Designing a nanobody against a bacterial transmembrane anchor protein

An aspartate projects from a loop of the target, a bacterial transmembrane anchor protein, beside strands bearing aromatic and charged side chains. A nanobody is modelled against this site. Every structure and binding effect described here is inferred by computation, not observed.

Target sequence: MIANEAPFQTKEMMLVLQPNEGAEIKAAMREGDSFVFTWKAEGGAVNFDMHGEPPNAGDQFSSYWRDREQTAAHGNFIAPFDGAHGWYWSNKGTQPVTVIVRVSGFFEKLYRP

Starting nanobody: QVQLVESGGGLVRPGGSLRLSCAASGSTSSIRFMGWYRQAPGKQRELVARIGRKRTPEYADSVKGRFTISRDNAKNAVYLQMNSLKPEDTAVYYCNAQNYYDDDDEYWGQGTQVTVSS

Here is the predicted structure of the unmutated complex.
């Protein structure tokens, strides 16, 4: 029996962060959808926050994982609620940084908000 | 790289009203939340009210029902309407802007004095 309605898929996205820039990539998911992920930063380290935002919750969000000065992270994620779940990265260095994220699992879409 | 300019403080009698304004300039694209903190002499700085880009306000319990925060995203400005002012509201009020996803993106205004006195 298949419990997930979102298709299994693998997506990769890239963004370039100039010094002092930050950006997000998010997955649209229902509660119980899951994926594995890998992201890496090339050209420097980044601060990041992995979080989820429920629909119709105003400015509320749940932070799952935050760290500073990292060049990669990997994990398995299961959405605890319907909503947008993803990452914010910021480049506090002096050189451009390319962030590449690859997500494999069950989600409706991967997008830049 | 973000500058916050505050206005609207002053002296009022108990029961009076004041409206504080704060405008952000510079690299404002990283700012997700704006708000007001206050610090009375000898006390720690405390949150008064905060509002995100989706205009969902948050208030300290001591000001709920009396203070209203609002935000103009086009002007990068935040306002605090303070009604039914009490002597215990006397403090320096500071505008604050931040991202919350990255603690390094936090900015403070210079402060504006609010004095509630007979």

Numbering is sequential along each chain, not by an antibody scheme. Initially, the binder's CDR2 loop meets that aspartate, target D59, while CDR3 lies across the strands. Each round mutates the template, the leading design at that point, and is compared with it.

Round 1. What does Y101K in CDR3 do? Result: It is predicted to be deleterious, and the template stays. Binder Y101 rests against target D49, H51, F61 and Y88 and hydrogen-bonds to H51 and E53. The lysine variant cannot be placed reliably, which suggests that a flexible, charged chain replaces the ring poorly, despite the nearby acids.

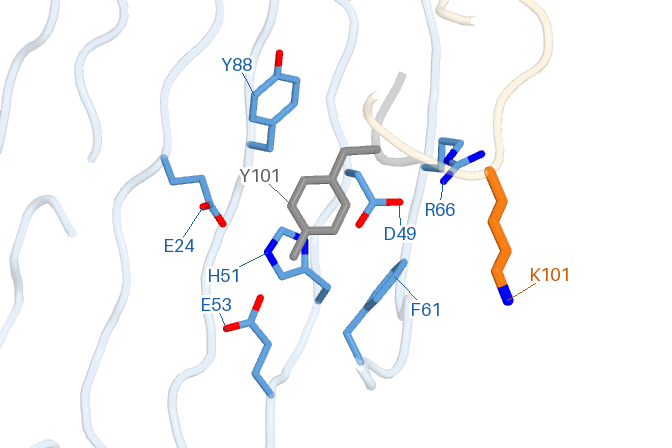
Y101K overlaid on the earlier pose near target D49, H51, F61 and Y88, with the old side chain gray, the new one orange and target residues blue. Here and below, any dashes link polar atoms that lie close in one sampled model; the text counts only contacts that most of the models share.

Round 2. How does N99D in CDR3 fare? Result: It comes out behind in the prediction and is dropped. Binder N99 hydrogen-bonds to target Y88, whereas the aspartate variant has no dependable binding geometry. Losing the amide donor or adding charge to an already acidic loop may be responsible.

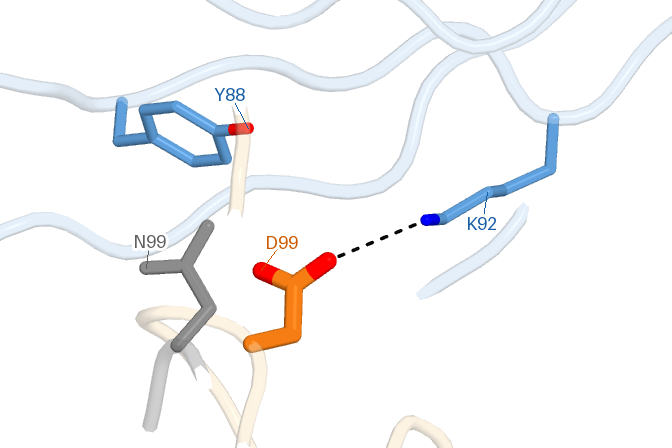
N99D with target Y88 and K92.

Round 3. What follows from pairing R53I and P57T in CDR2? Result: Predicted affinity is higher, and both enter the template. Binder position 53 keeps its backbone hydrogen bond to target D59, and position 57 makes no lasting contact as either residue. Binder T56 gains hydrogen bonds to D59, while G52 loses its own and R32 loses a salt bridge to target E53. The loop may fit D59 better, but neither mutation can be credited alone.

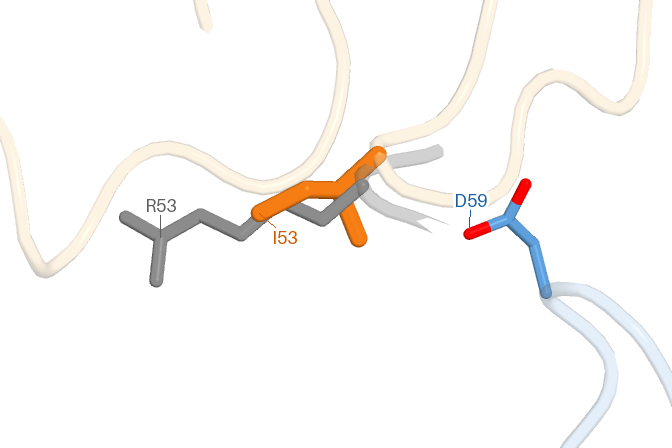
R53I beside target D59.

Round 4. What is the effect of Y101W? Result: It is predicted to be beneficial and is carried forward. Like the tyrosine in this template, tryptophan lies against target E24, D49, H51, F61 and Y88, but it presses on E53 instead of hydrogen-bonding to it. Binder R32 regains its salt bridge to E53, and D102 loses one to target K92. The broader ring probably covers this patch more fully.

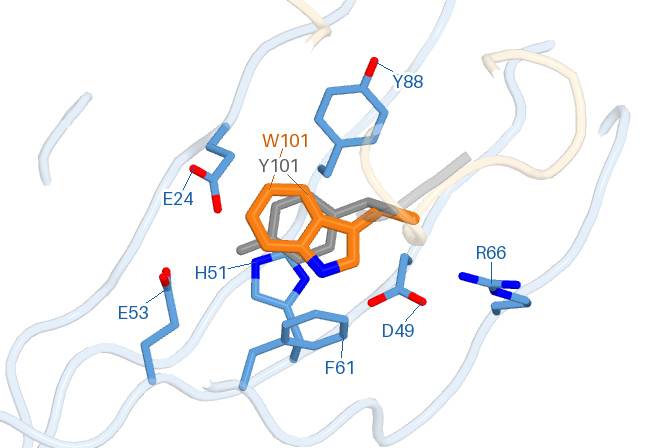
Y101W among target E24, D49, H51, E53, F61 and Y88.

Round 5. How does R32N in CDR1 compare? Result: It scores below the template in the prediction and is discarded. The shorter, uncharged asparagine loses arginine's salt bridge to target E53 and finds no lasting partner, although binder D102 pairs with target K92 again. A positive charge may suit this acidic edge of the site.

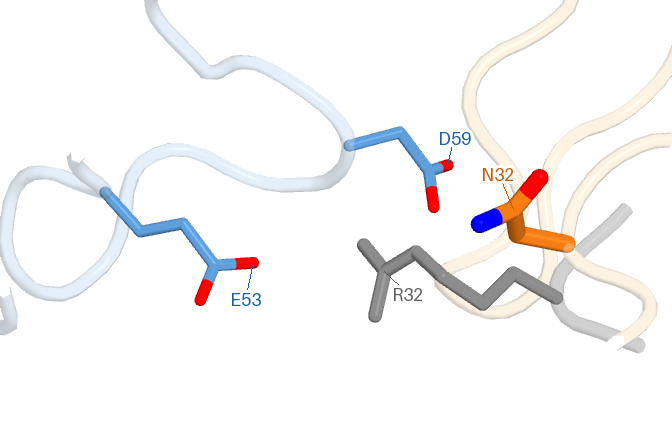
R32N with target E53 and D59.

Round 6. What happens with I53T in CDR2 plus D102E in CDR3? Result: Predicted affinity is much lower, so neither is kept. Binder T53 retains the backbone bond to target D59 and adds another hydrogen bond. E102 preserves the bonds to target N47 and S90 and reaches R68 and K92, while binder D104 loses touch with N47 and K92. The longer acid may displace its neighbour, but the mutations' effects cannot be separated.

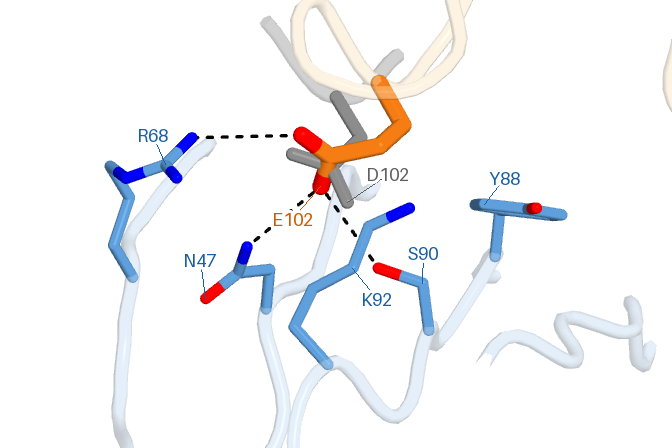
D102E among target N47, R68, S90 and K92.

Round 7. What does N99K do in CDR3? Result: It falls far behind in the prediction and is rejected. Asparagine's hydrogen bond to target Y88 gives way to glancing contact with N20 and Y88. Binder Y100 and D103 lose their bonds to target R66, and D104 its bond to N47, suggesting that lysine unsettles much of the loop.

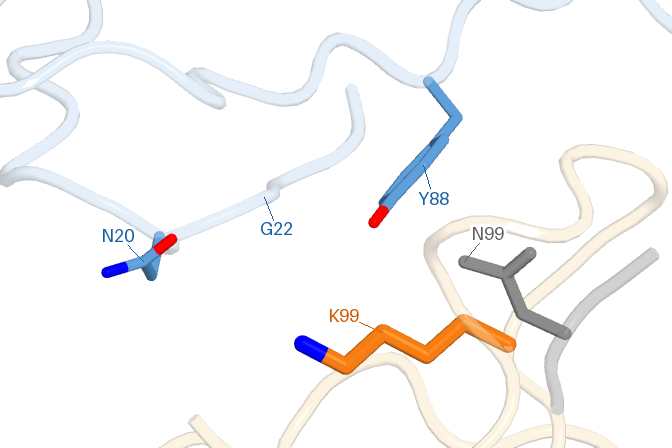
N99K near target N20, G22 and Y88.

Round 8. How does N99D fare now that the template carries I53, T57 and W101? Result: It is predicted to be strongly deleterious, leaving the template unchanged. Where asparagine bonds to target Y88, aspartate again yields no trustworthy model of the complex. With both charges disfavoured, a compact neutral amide seems to suit this position.

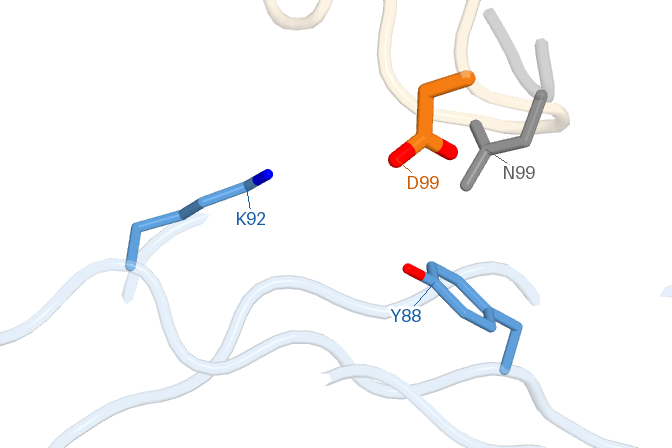
N99D with target Y88 and K92.

Round 9. What comes of R55P in CDR2? Result: Predicted affinity is lower, and arginine stays. The backbone of binder R55 hydrogen-bonds to target D59, which proline only brushes. Proline lacks a backbone NH and restricts the loop's shape, either of which could account for the loss.

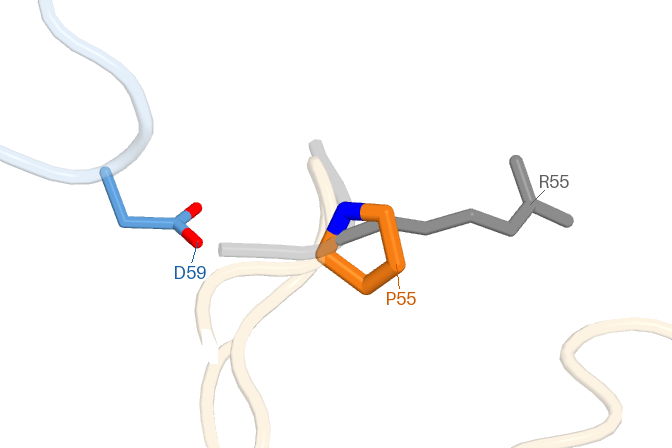
R55P beside target D59.

Round 10. What about S27Y in CDR1? Result: It is predicted to be neutral and is not adopted. Serine and tyrosine both rest against target N20, so the ring finds no new partner. Binder R32 loses its salt bridge to target E53 without an evident net cost.

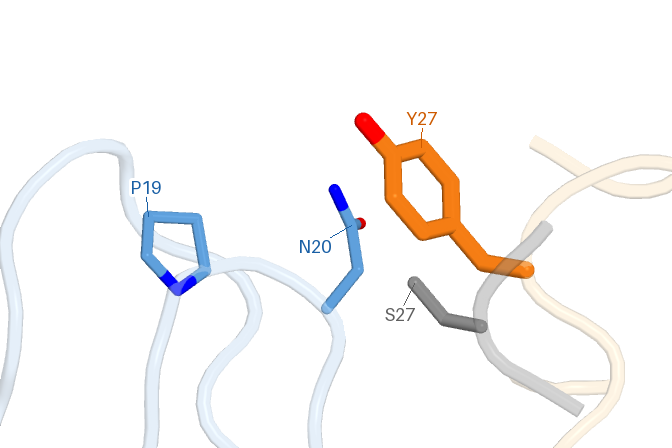
S27Y near target P19 and N20.

Round 11. How do S27L in CDR1 and D104W in CDR3 fare together? Result: The pair scores below the template in the prediction and is set aside. Binder L27 only grazes target N20. W104 trades aspartate's hydrogen bond to target N47 and salt bridge to R68 for packing against N47, R66 and R68, with a backbone bond to K92. The binder shifts, drawing W101 away from target E24 and D49 and bringing R32 near the like-charged target K26. Losing an acid in this basic patch is a plausible cause, but neither mutation is tested alone.

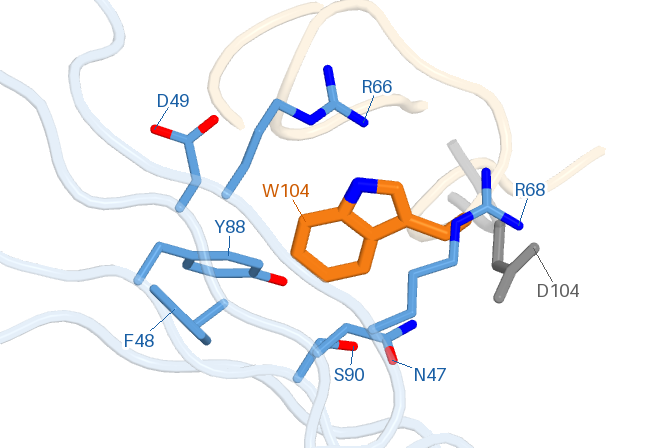
D104W among target N47, R66 and R68.

Round 12. What does Y100G do in CDR3? Result: It comes out ahead in the prediction and joins the template. Glycine gives up the ring's contact with target F61 but keeps the backbone hydrogen bond to R66. Binder R32 also loses its salt bridge to target E53. These contacts do not explain the gain.

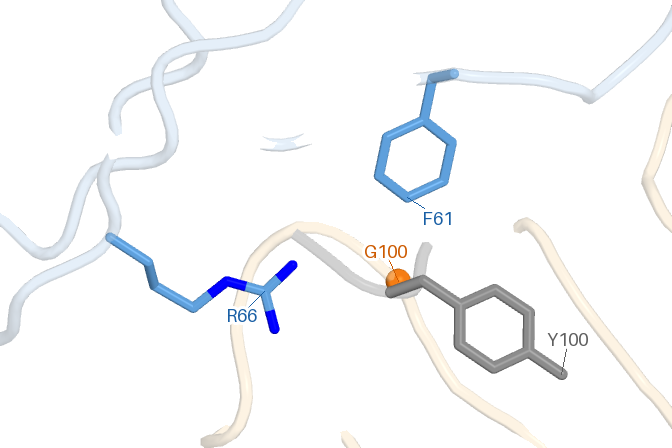
Y100G with target F61 and R66.

Round 13. How does R55G in CDR2 compare? Result: Predicted affinity is about the same, and R55 is retained. Glycine preserves the backbone hydrogen bond to target D59. Alongside the proline variant, this suggests that the main chain matters more here than the side chain.

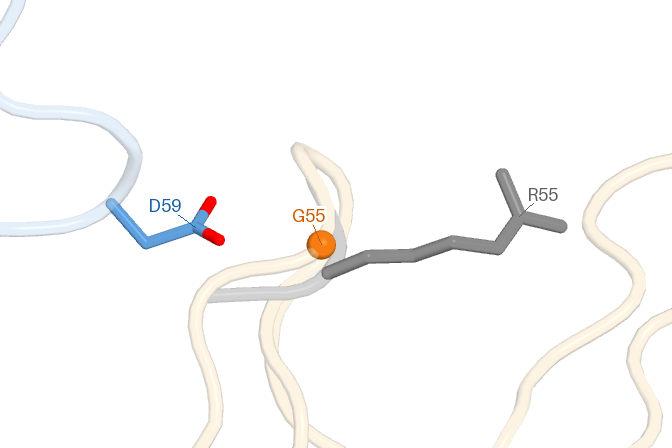
R55G beside target D59.

Round 14. What is the effect of G100E? Result: It scores level with the template in the prediction, so glycine remains. Glutamate keeps the backbone bond to target R66 and adds contact with F61, while binder W101 gains contact with target E53. Binder F33 and N99 lose packing against target F61 and Y88, respectively, so the changes may cancel.

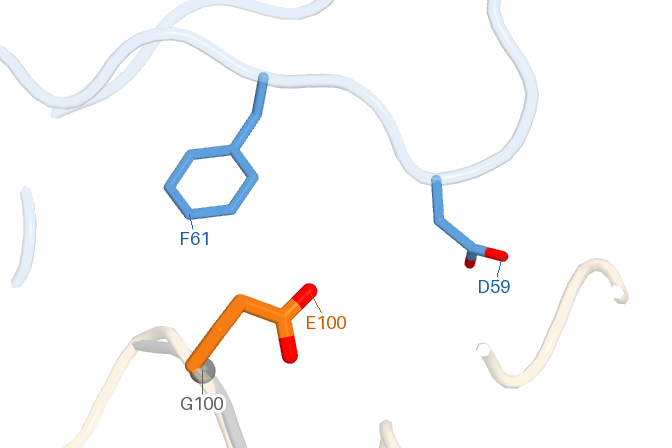
G100E near target D59 and F61.

Round 15. What follows from G100P? Result: It is predicted to be neutral and is not carried forward. Proline touches target F61 and keeps the backbone bond to R66, presumably through the carbonyl oxygen. Binder W101 gains contact with target E53, while F33 leaves target F61 and D102 loses packing against N47. Glycine's flexibility appears dispensable.

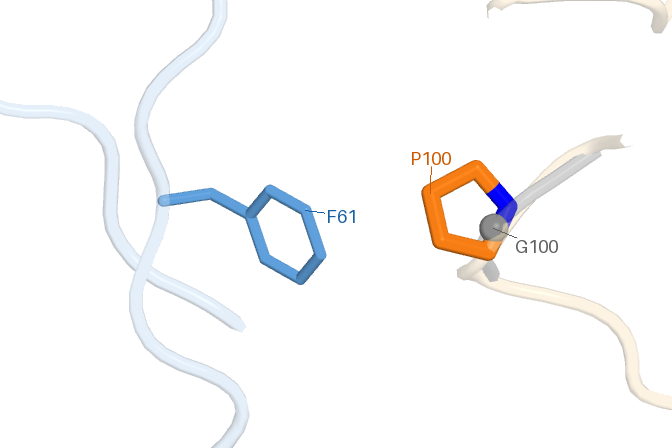
G100P beside target F61.

Round 16. How does G100V fare? Result: Predicted affinity is lower, and glycine stays. Valine also keeps the backbone bond to target R66 and touches F61, with binder F33 losing F61 and W101 gaining target E53. The contacts do not explain why it trails glutamate and proline.

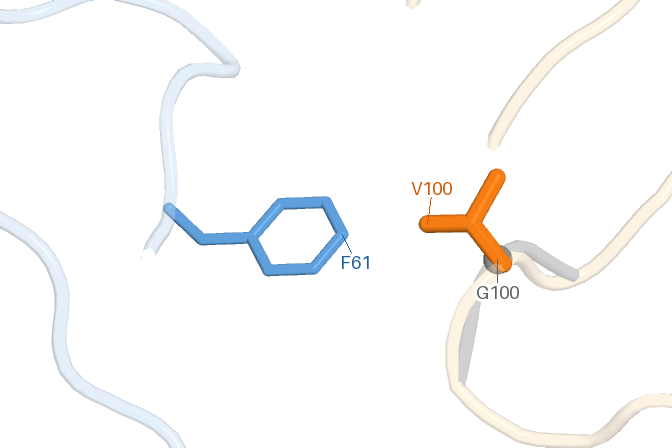
G100V beside target F61.

The best design overall carries R53I, P57T, Y100G and Y101W. It scores far above the starting nanobody in the prediction, with moderate confidence in the modelled interface.

Final nanobody: QVQLVESGGGLVRPGGSLRLSCAASGSTSSIRFMGWYRQAPGKQRELVARIGIKRTTEYADSVKGRFTISRDNAKNAVYLQMNSLKPEDTAVYYCNAQNGWDDDDEYWGQGTQVTVSS

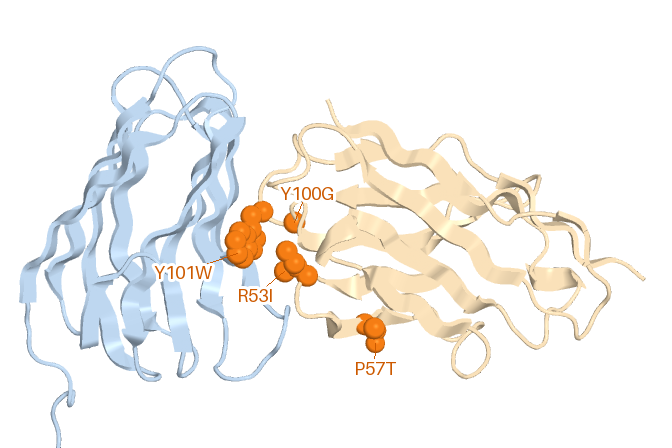
The final complex, with the target pale blue, the binder pale orange and side chains that differ from the start as orange spheres.

For this target, the predictions favor a broad aromatic side chain at binder position 101, with tryptophan covering target E24, D49, H51, F61 and Y88. They favor neutral asparagine at 99, against target Y88. Position 100 bonds to target R66 through its backbone and tolerates glycine, glutamate or proline. The binder's aspartates, D102 to D105, complement target N47, R66, R68, S90 and K92, although none is mutated alone.

Around target D59, the predictions favor a CDR2 that offers backbone hydrogen bonds from positions 53 to 56, helped by the T56 side chain and by F33 from CDR1. I53 and T57 are supported as a pair. Arginine is preferred to asparagine at binder position 32, even though its salt bridge comes and goes.

The predictions argue against lysine at 101, either tested charge at 99, proline at 55, valine or tyrosine at 100, and the pairs I53T with D102E and S27L with D104W.